Q: The target is an AraC-family transcriptional regulator from Pseudomonadota: MLRVARALIDDPADARAIDAWAALACVSERTLSRRFVEETGFSFRVWRQRAKLMRALEMLAEGQAVTTIALDLGYATASGFIALFRRTFGEPPAAYRADVIDAGRVDP

The starting binder is a nanobody: EVQVVESGGGLVQPGGSLRLSCAASGFKSHGIIVFMGWYRQAPGNQHERVAIISYYGTTNYPDSVKGRFTISRDNAKNTGYLQMNSLKSEDTAVYYCAASLFGNGLRDYWGQGTQVTVSS

Predicted structure:
Amino acid sequence: MLRVARALIDDPADARAIDAWAALACVSERTLSRRFVEETGFSFRVWRQRAKLMRALEMLAEGQAVTTIALDLGYATASGFIALFRRTFGEPPAAYRADVIDAGRVDP
Amino acid sequence: EVQVVESGGGLVQPGGSLRLSCAASGFKSHGIIVFMGWYRQAPGNQHERVAIISYYGTTNYPDSVKGRFTISRDNAKNTGYLQMNSLKSEDTAVYYCAASLFGNGLRDYWGQGTQVTVSS
């Protein structure tokens, strides 16, 4: 996995723009953008959204409020976060359970 | 194709220990395992979650195993582990590993199960 892509997953709160990441990786921004799509299947912007959504799943599991999650992950509004979450996972954050595997989605 | 494979089950005496392993493979580079979990089912019973761990290391256990079972994971190897200590006869069950994979959306995958038997 591209090191920048992994770094975003490991710390979704990192707000560095792609040009800062390209400088750290000693490549041009164009090269980083191309490699990002080649290696991840997603643009840098979309991958960052995915990283935040992964962190949101854990924060929901910890019992944190949806509004707190949205603000801590840098969304301008809770409603924007809720819409993105629903589009990605098929259900709103308030309906999500941390042990979704137990919540009737288990099919051994 | 995505596979989840358990290992480490067996027969053990009461008070003994076992360590189960769960290896996940066969997913593309953009897929990430958000949660790994261990579930068990004894004959005539429903599935019971016995442990779950997030990518970031947050864990949860039911009271029936808390303090005796420890889940861990190695994100680089896509492998999870369940350390089971102070085993009791009531822990006898088929143990299943499950993984929640974030590819395009979130999808759950299950292993085939591994038998754990606690008996004198």

Where do they meet?

A: Every structure and outcome here is a computational prediction, and none has been measured. Numbering runs sequentially along each chain. The site is mostly helical. The binder's CDR1 covers target I9, W47, M54 and L57, while CDR2 meets a charged patch at target D10, R55 and E58. CDR3 lies against target R50 and F89, and the framework touches the loop around target I101.

Q: Each round mutates the working design, the best binder so far. Do I32→E and A98→G push its affinity up or down?

A: Neither direction, the predictions suggest, so the working design stays. E32 keeps isoleucine's contacts with target I9, W47 and M54 and adds a salt bridge to target R6. Meanwhile, binder positions 98, 39 and 110 lose target I101. A gain and a loss may cancel.

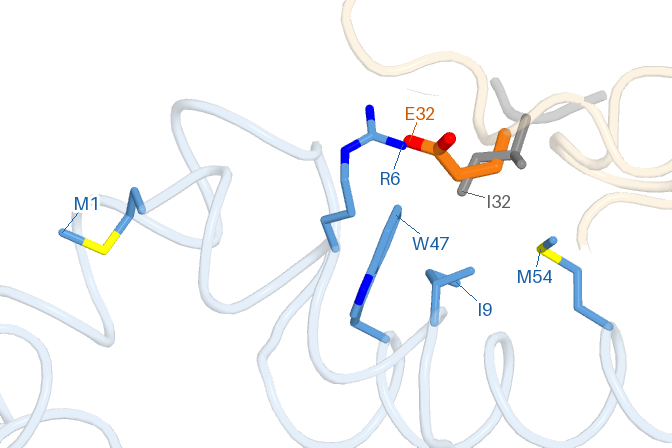
I32→E beside target M1, R6, I9, W47 and M54, with the old side chain gray, the new one orange and target residues blue. Only one of the repeated predictions is pictured each time, with dashes for its possible hydrogen bonds; a bond that most other predictions lack is treated as absent in the text.

Q: Is I32→F with F102→L an upgrade?

A: No, a predicted downgrade. I32 and F102 both rest against target M54, and F102 also meets target R50, T88 and F89. The variant cannot be placed reliably, and either mutation could be responsible.

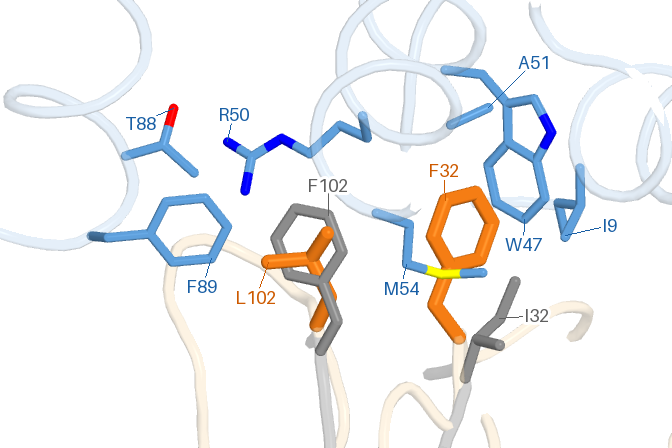
I32→F and F102→L among target I9, W47, R50, M54 and F89.

Q: Does Y56→D make this a weaker binder?

A: Yes, far weaker as modelled. Y56 hydrogen-bonds to the backbone of target I9 and leans on target D10, R55 and E58. The new pose is uncertain, but a short acid plausibly loses that reach and repels its acidic neighbours.

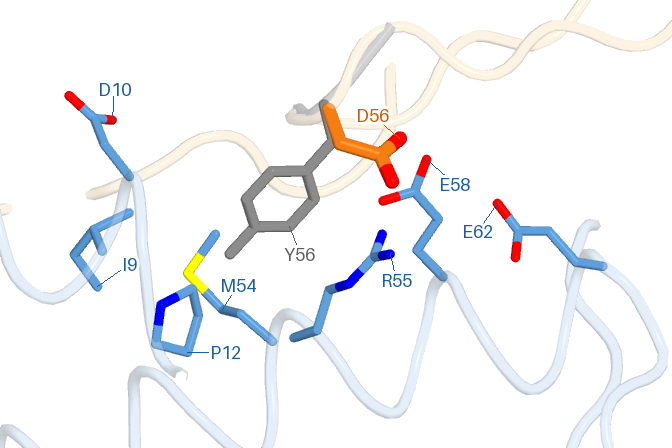
Y56→D, overlaid on the earlier pose, near target I9, D10, R55 and E58.

Q: Suppose F102→Q is introduced. What happens?

A: Binding is expected to weaken. No dependable pose emerges, though polar glutamine probably suits target M54 and F89 less well than the nonpolar ring does.

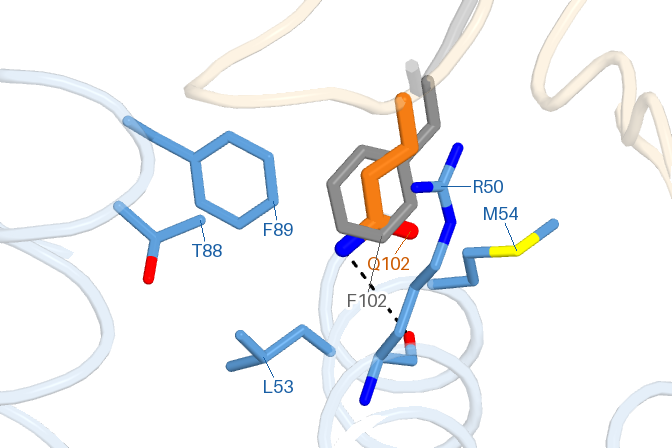
F102→Q beside target R50, M54, T88 and F89.

Q: Would you expect V34→A with F35→E to help engagement?

A: No, they are predicted to hinder it. Both original residues touch target L57, and V34 also touches target M54. Shrinking one and charging the other may spoil that hydrophobic cover, but the resulting geometry is unclear.

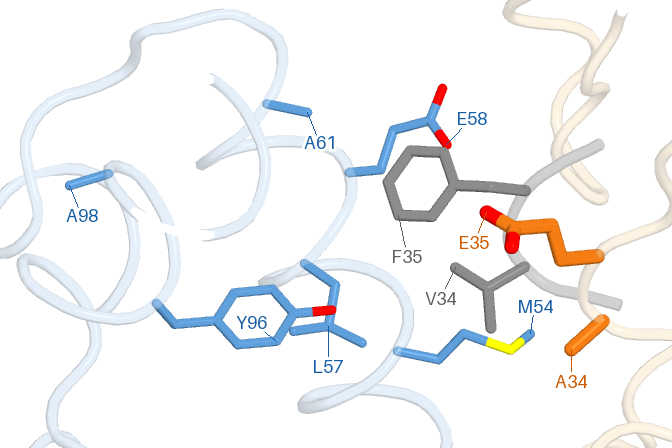
V34→A and F35→E near target M54, L57, E58 and A61.

Q: Does A98→I push affinity up or down?

A: Down, by prediction. The small alanine fits against target I101. A branched side chain may crowd that spot, although there is no trustworthy pose to show it.

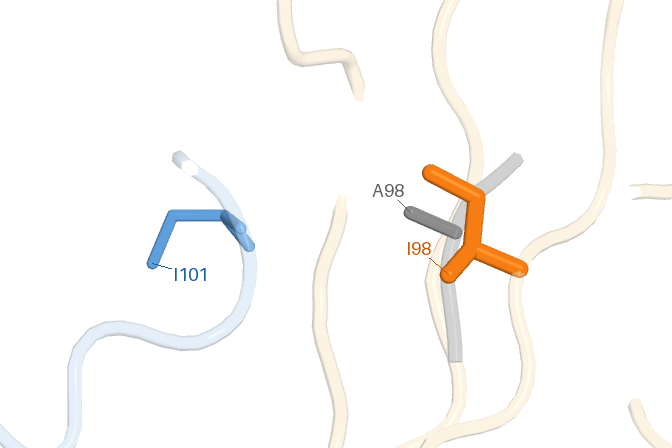
A98→I next to target I101.

Q: Is N104→V an upgrade over the working design?

A: Yes, a predicted upgrade, and it is carried forward. Asparagine and valine both merely graze target R50 and T88, so the contacts do not explain the gain.

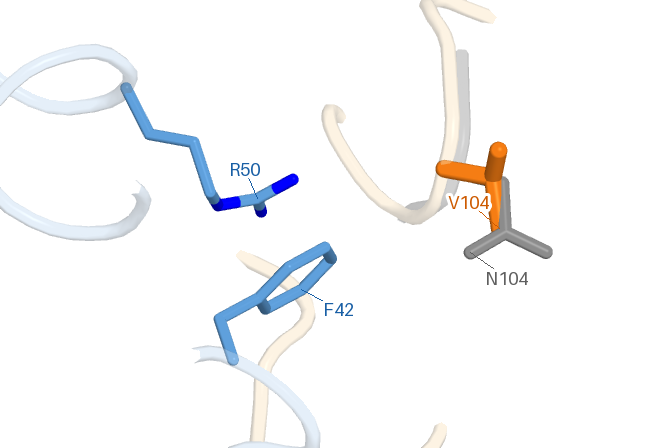
N104→V near target F42 and R50.

Q: Does R107→G weaken binding?

A: Yes, the computed loss is large. Binder R107 has no lasting target contact, and the variant's placement is unresolved. Flexible glycine may unsettle CDR3, but that is inference.

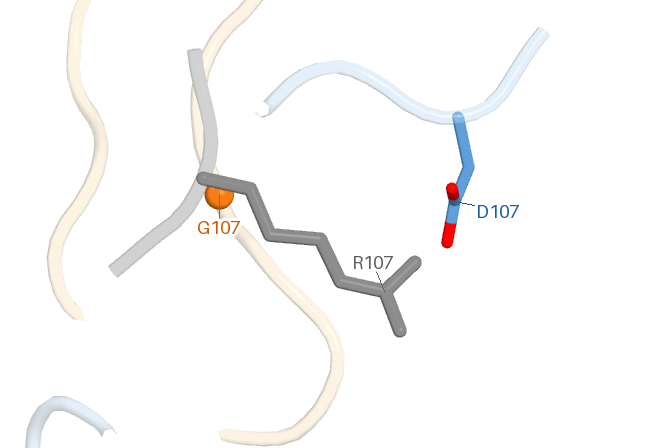
Binder R107→G, overlaid on the earlier pose, with target D107.

Q: What would happen with H30→G?

A: Predicted binding improves, and G30 joins the working design. Histidine's packing against target T40, F42 and W47 disappears, but glycine's backbone hydrogen-bonds to target T40 and R50. Binder F102 also gains target L53, so removing bulk may let the loops settle better.

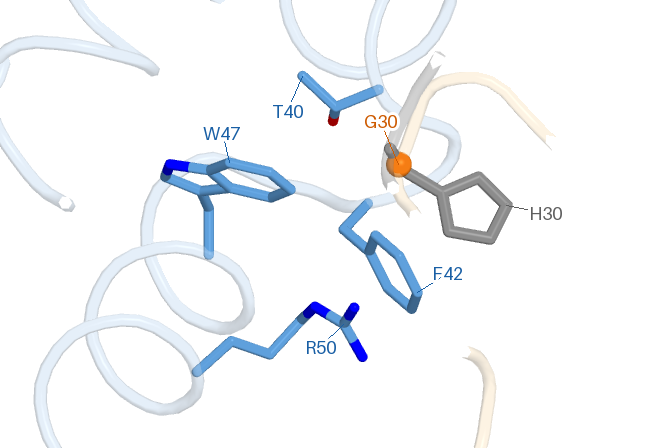
H30→G beside target T40, F42, W47 and R50.

Q: Should G31→F help the binder engage?

A: No, modelled engagement seems unaffected, and G31 stays. Glycine only brushes target R50, whereas phenylalanine lies against target F42. An added contact need not bring a benefit.

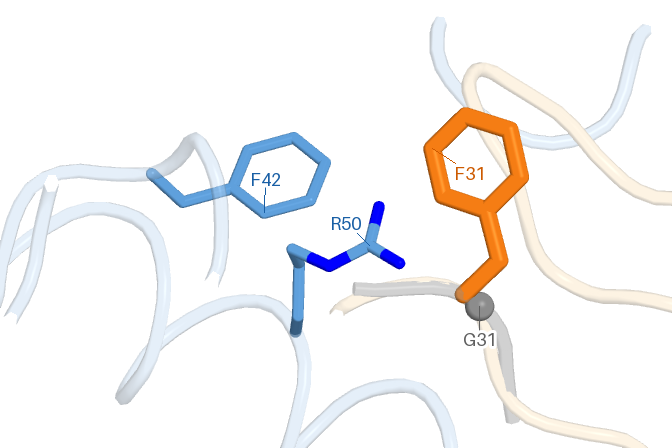
G31→F with target F42 and R50.

Q: Which way do F35→A and Y56→K move affinity?

A: Far down, in the predictions. Position 35 trades target A61 for target I101. K56 lacks tyrosine's hydrogen bond to target I9 and sits near the positive target R55, while binder S54 and T58 lose their bonds to target E58. This round cannot separate the two mutations.

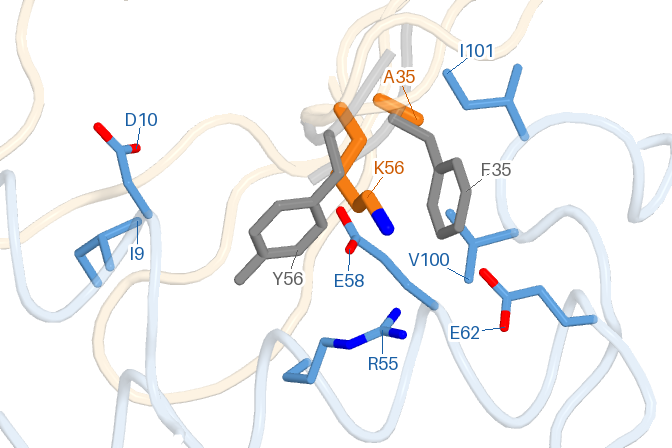
F35→A and Y56→K among target I9, R55, E58 and I101.

Q: Is F102→L alone an upgrade?

A: No, it is a large predicted downgrade. Leucine keeps the backbone hydrogen bond to target R50 but loses target L53 and T88, and new contacts elsewhere do not compensate. The broad ring apparently fills this patch better.

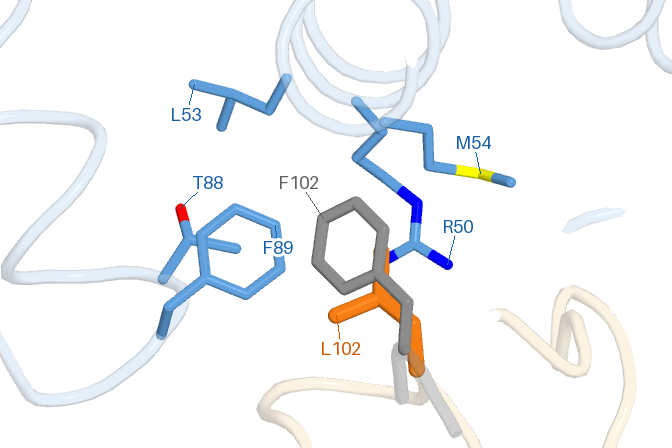
F102→L against target R50, L53, M54, T88 and F89.

Q: Does Y56→I make the binder weaker?

A: Yes, much weaker as computed. Isoleucine still meets target E58 but loses target R55 and the bond to target I9. The pose shifts, and binder T58 stops bonding to target E58. Reach and a hydrogen-bonding tip seem to matter here.

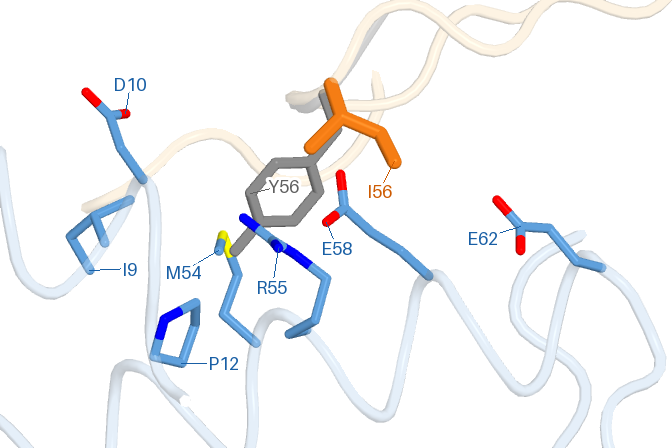
Y56→I near target I9, D10, R55 and E58.

Q: Suppose S29→Q goes in. What happens to binding?

A: Little change is predicted, so S29 remains. Either residue hydrogen-bonds to the backbone of target E39, which may be why the extra length hardly matters.

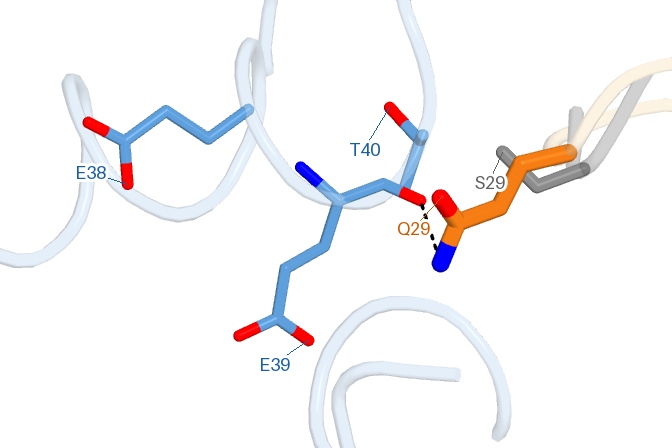
S29→Q beside target E38, E39 and T40.

Q: Would you expect K28→N with Y56→R to help?

A: Yes, the pair is predicted to help, and both enter the working design. Position 28 makes no steady contact either way. R56 exchanges tyrosine's bond to the target backbone at I9 for one at D10, and forms a salt bridge with target E58. That may outweigh its closeness to positive target R55 and binder T58's lost bond to target E58, though neither mutation is tested alone.

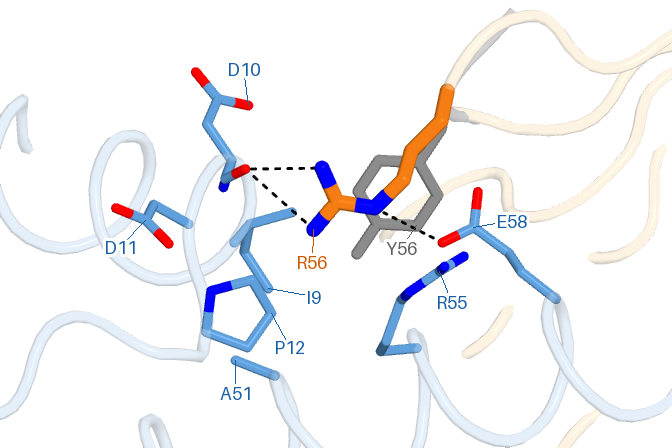
Y56→R among target I9, D10, R55 and E58.

Q: What is your opinion of Y55→R: affinity up or down?

A: Neither, as modelled, so Y55 stays. Arginine keeps contact with target I9 and M54 but drops the hydrogen bond to target D10. Binder R56 also loses its bond there and moves its salt bridge from target E58 to E62, apparently an even trade overall.

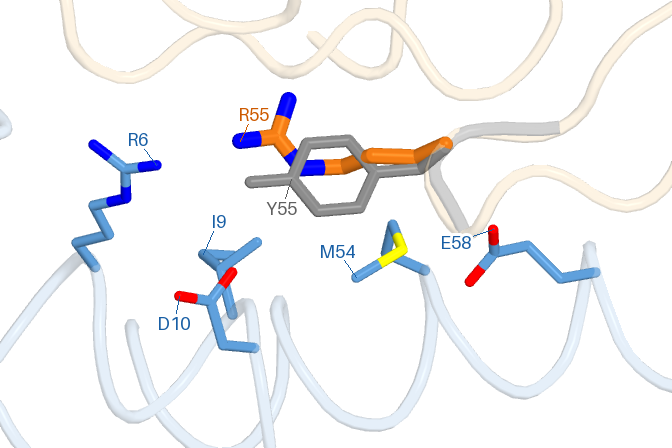
Y55→R near target R6, I9, D10, M54 and E58.

Q: Is F102→L an upgrade on this newer working design?

A: No, it is again a predicted downgrade. The backbone bond survives, but packing against target R50, L53 and T88 goes, which again points to the value of the ring.

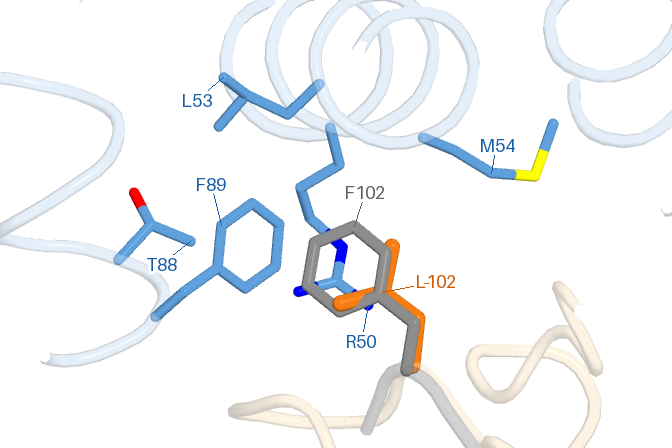
F102→L with target R50, L53, M54, T88 and F89.

Q: Does S54→K weaken the binder?

A: Yes, predicted binding is weaker. Serine hydrogen-bonds to target E58, whereas lysine only rests against target E58 and A61, with no salt bridge. Binder R49 also loses touch with target D99. Geometry seems to count for more than opposite charge here.

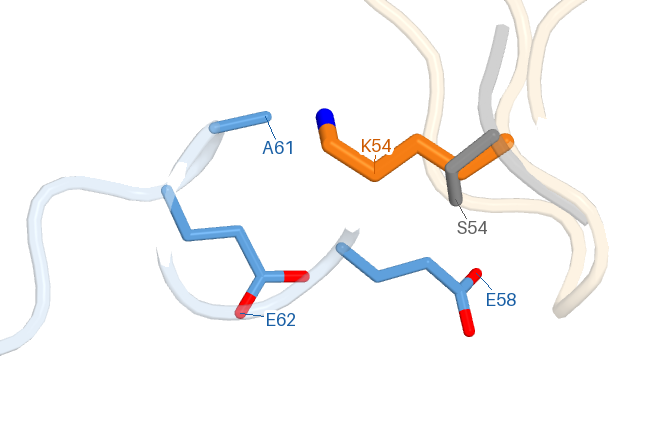
S54→K beside target E58, A61 and E62.

Q: Which design ranks highest overall?

A: The one carrying K28→N, H30→G, Y56→R and N104→V. Its predicted binding is far better than the start's, and its interface is modelled with confidence.

Its sequence is: EVQVVESGGGLVQPGGSLRLSCAASGFNSGGIIVFMGWYRQAPGNQHERVAIISYRGTTNYPDSVKGRFTISRDNAKNTGYLQMNSLKSEDTAVYYCAASLFGVGLRDYWGQGTQVTVSS

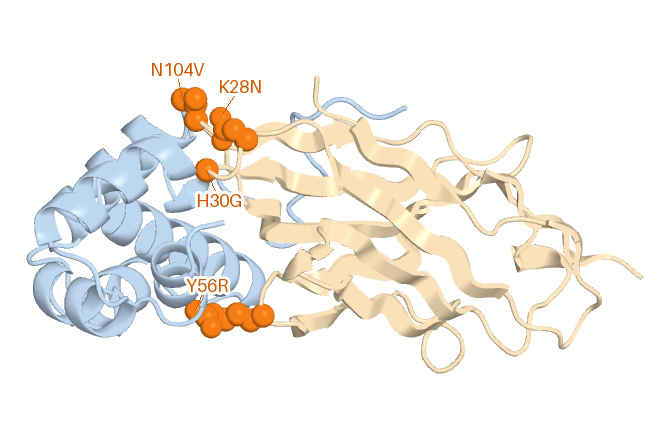
The final complex, with the target pale blue, the binder pale orange and side chains that differ from the start as orange spheres.

Q: What does this target want from a binder?

A: The predictions favor a hydrophobic centre. Binder F102 spreads its ring across target R50, L53, M54, T88 and F89, while binder I32, V34, F35 and L106 cover the surrounding nonpolar surface. The binder's backbone at 30, 102 and 103 hydrogen-bonds to target R50.

In CDR2, they favor a small hydrogen-bonding serine at 54 for target E58, and a long residue at 56 that can bond to the target backbone at I9 or D10. Tyrosine serves, and arginine ranks higher when paired with N28. Elsewhere they prefer glycine at 30, alanine over isoleucine at 98, and valine at 104. Binder positions 29, 31 and 55 tolerate the replacements tried.

They disfavor leucine or glutamine at 102, aspartate or isoleucine at 56, lysine at 54, and the pairs V34→A with F35→E and F35→A with Y56→K. They also argue against glycine at binder position 107, even though the arginine there has no steady hold on the target.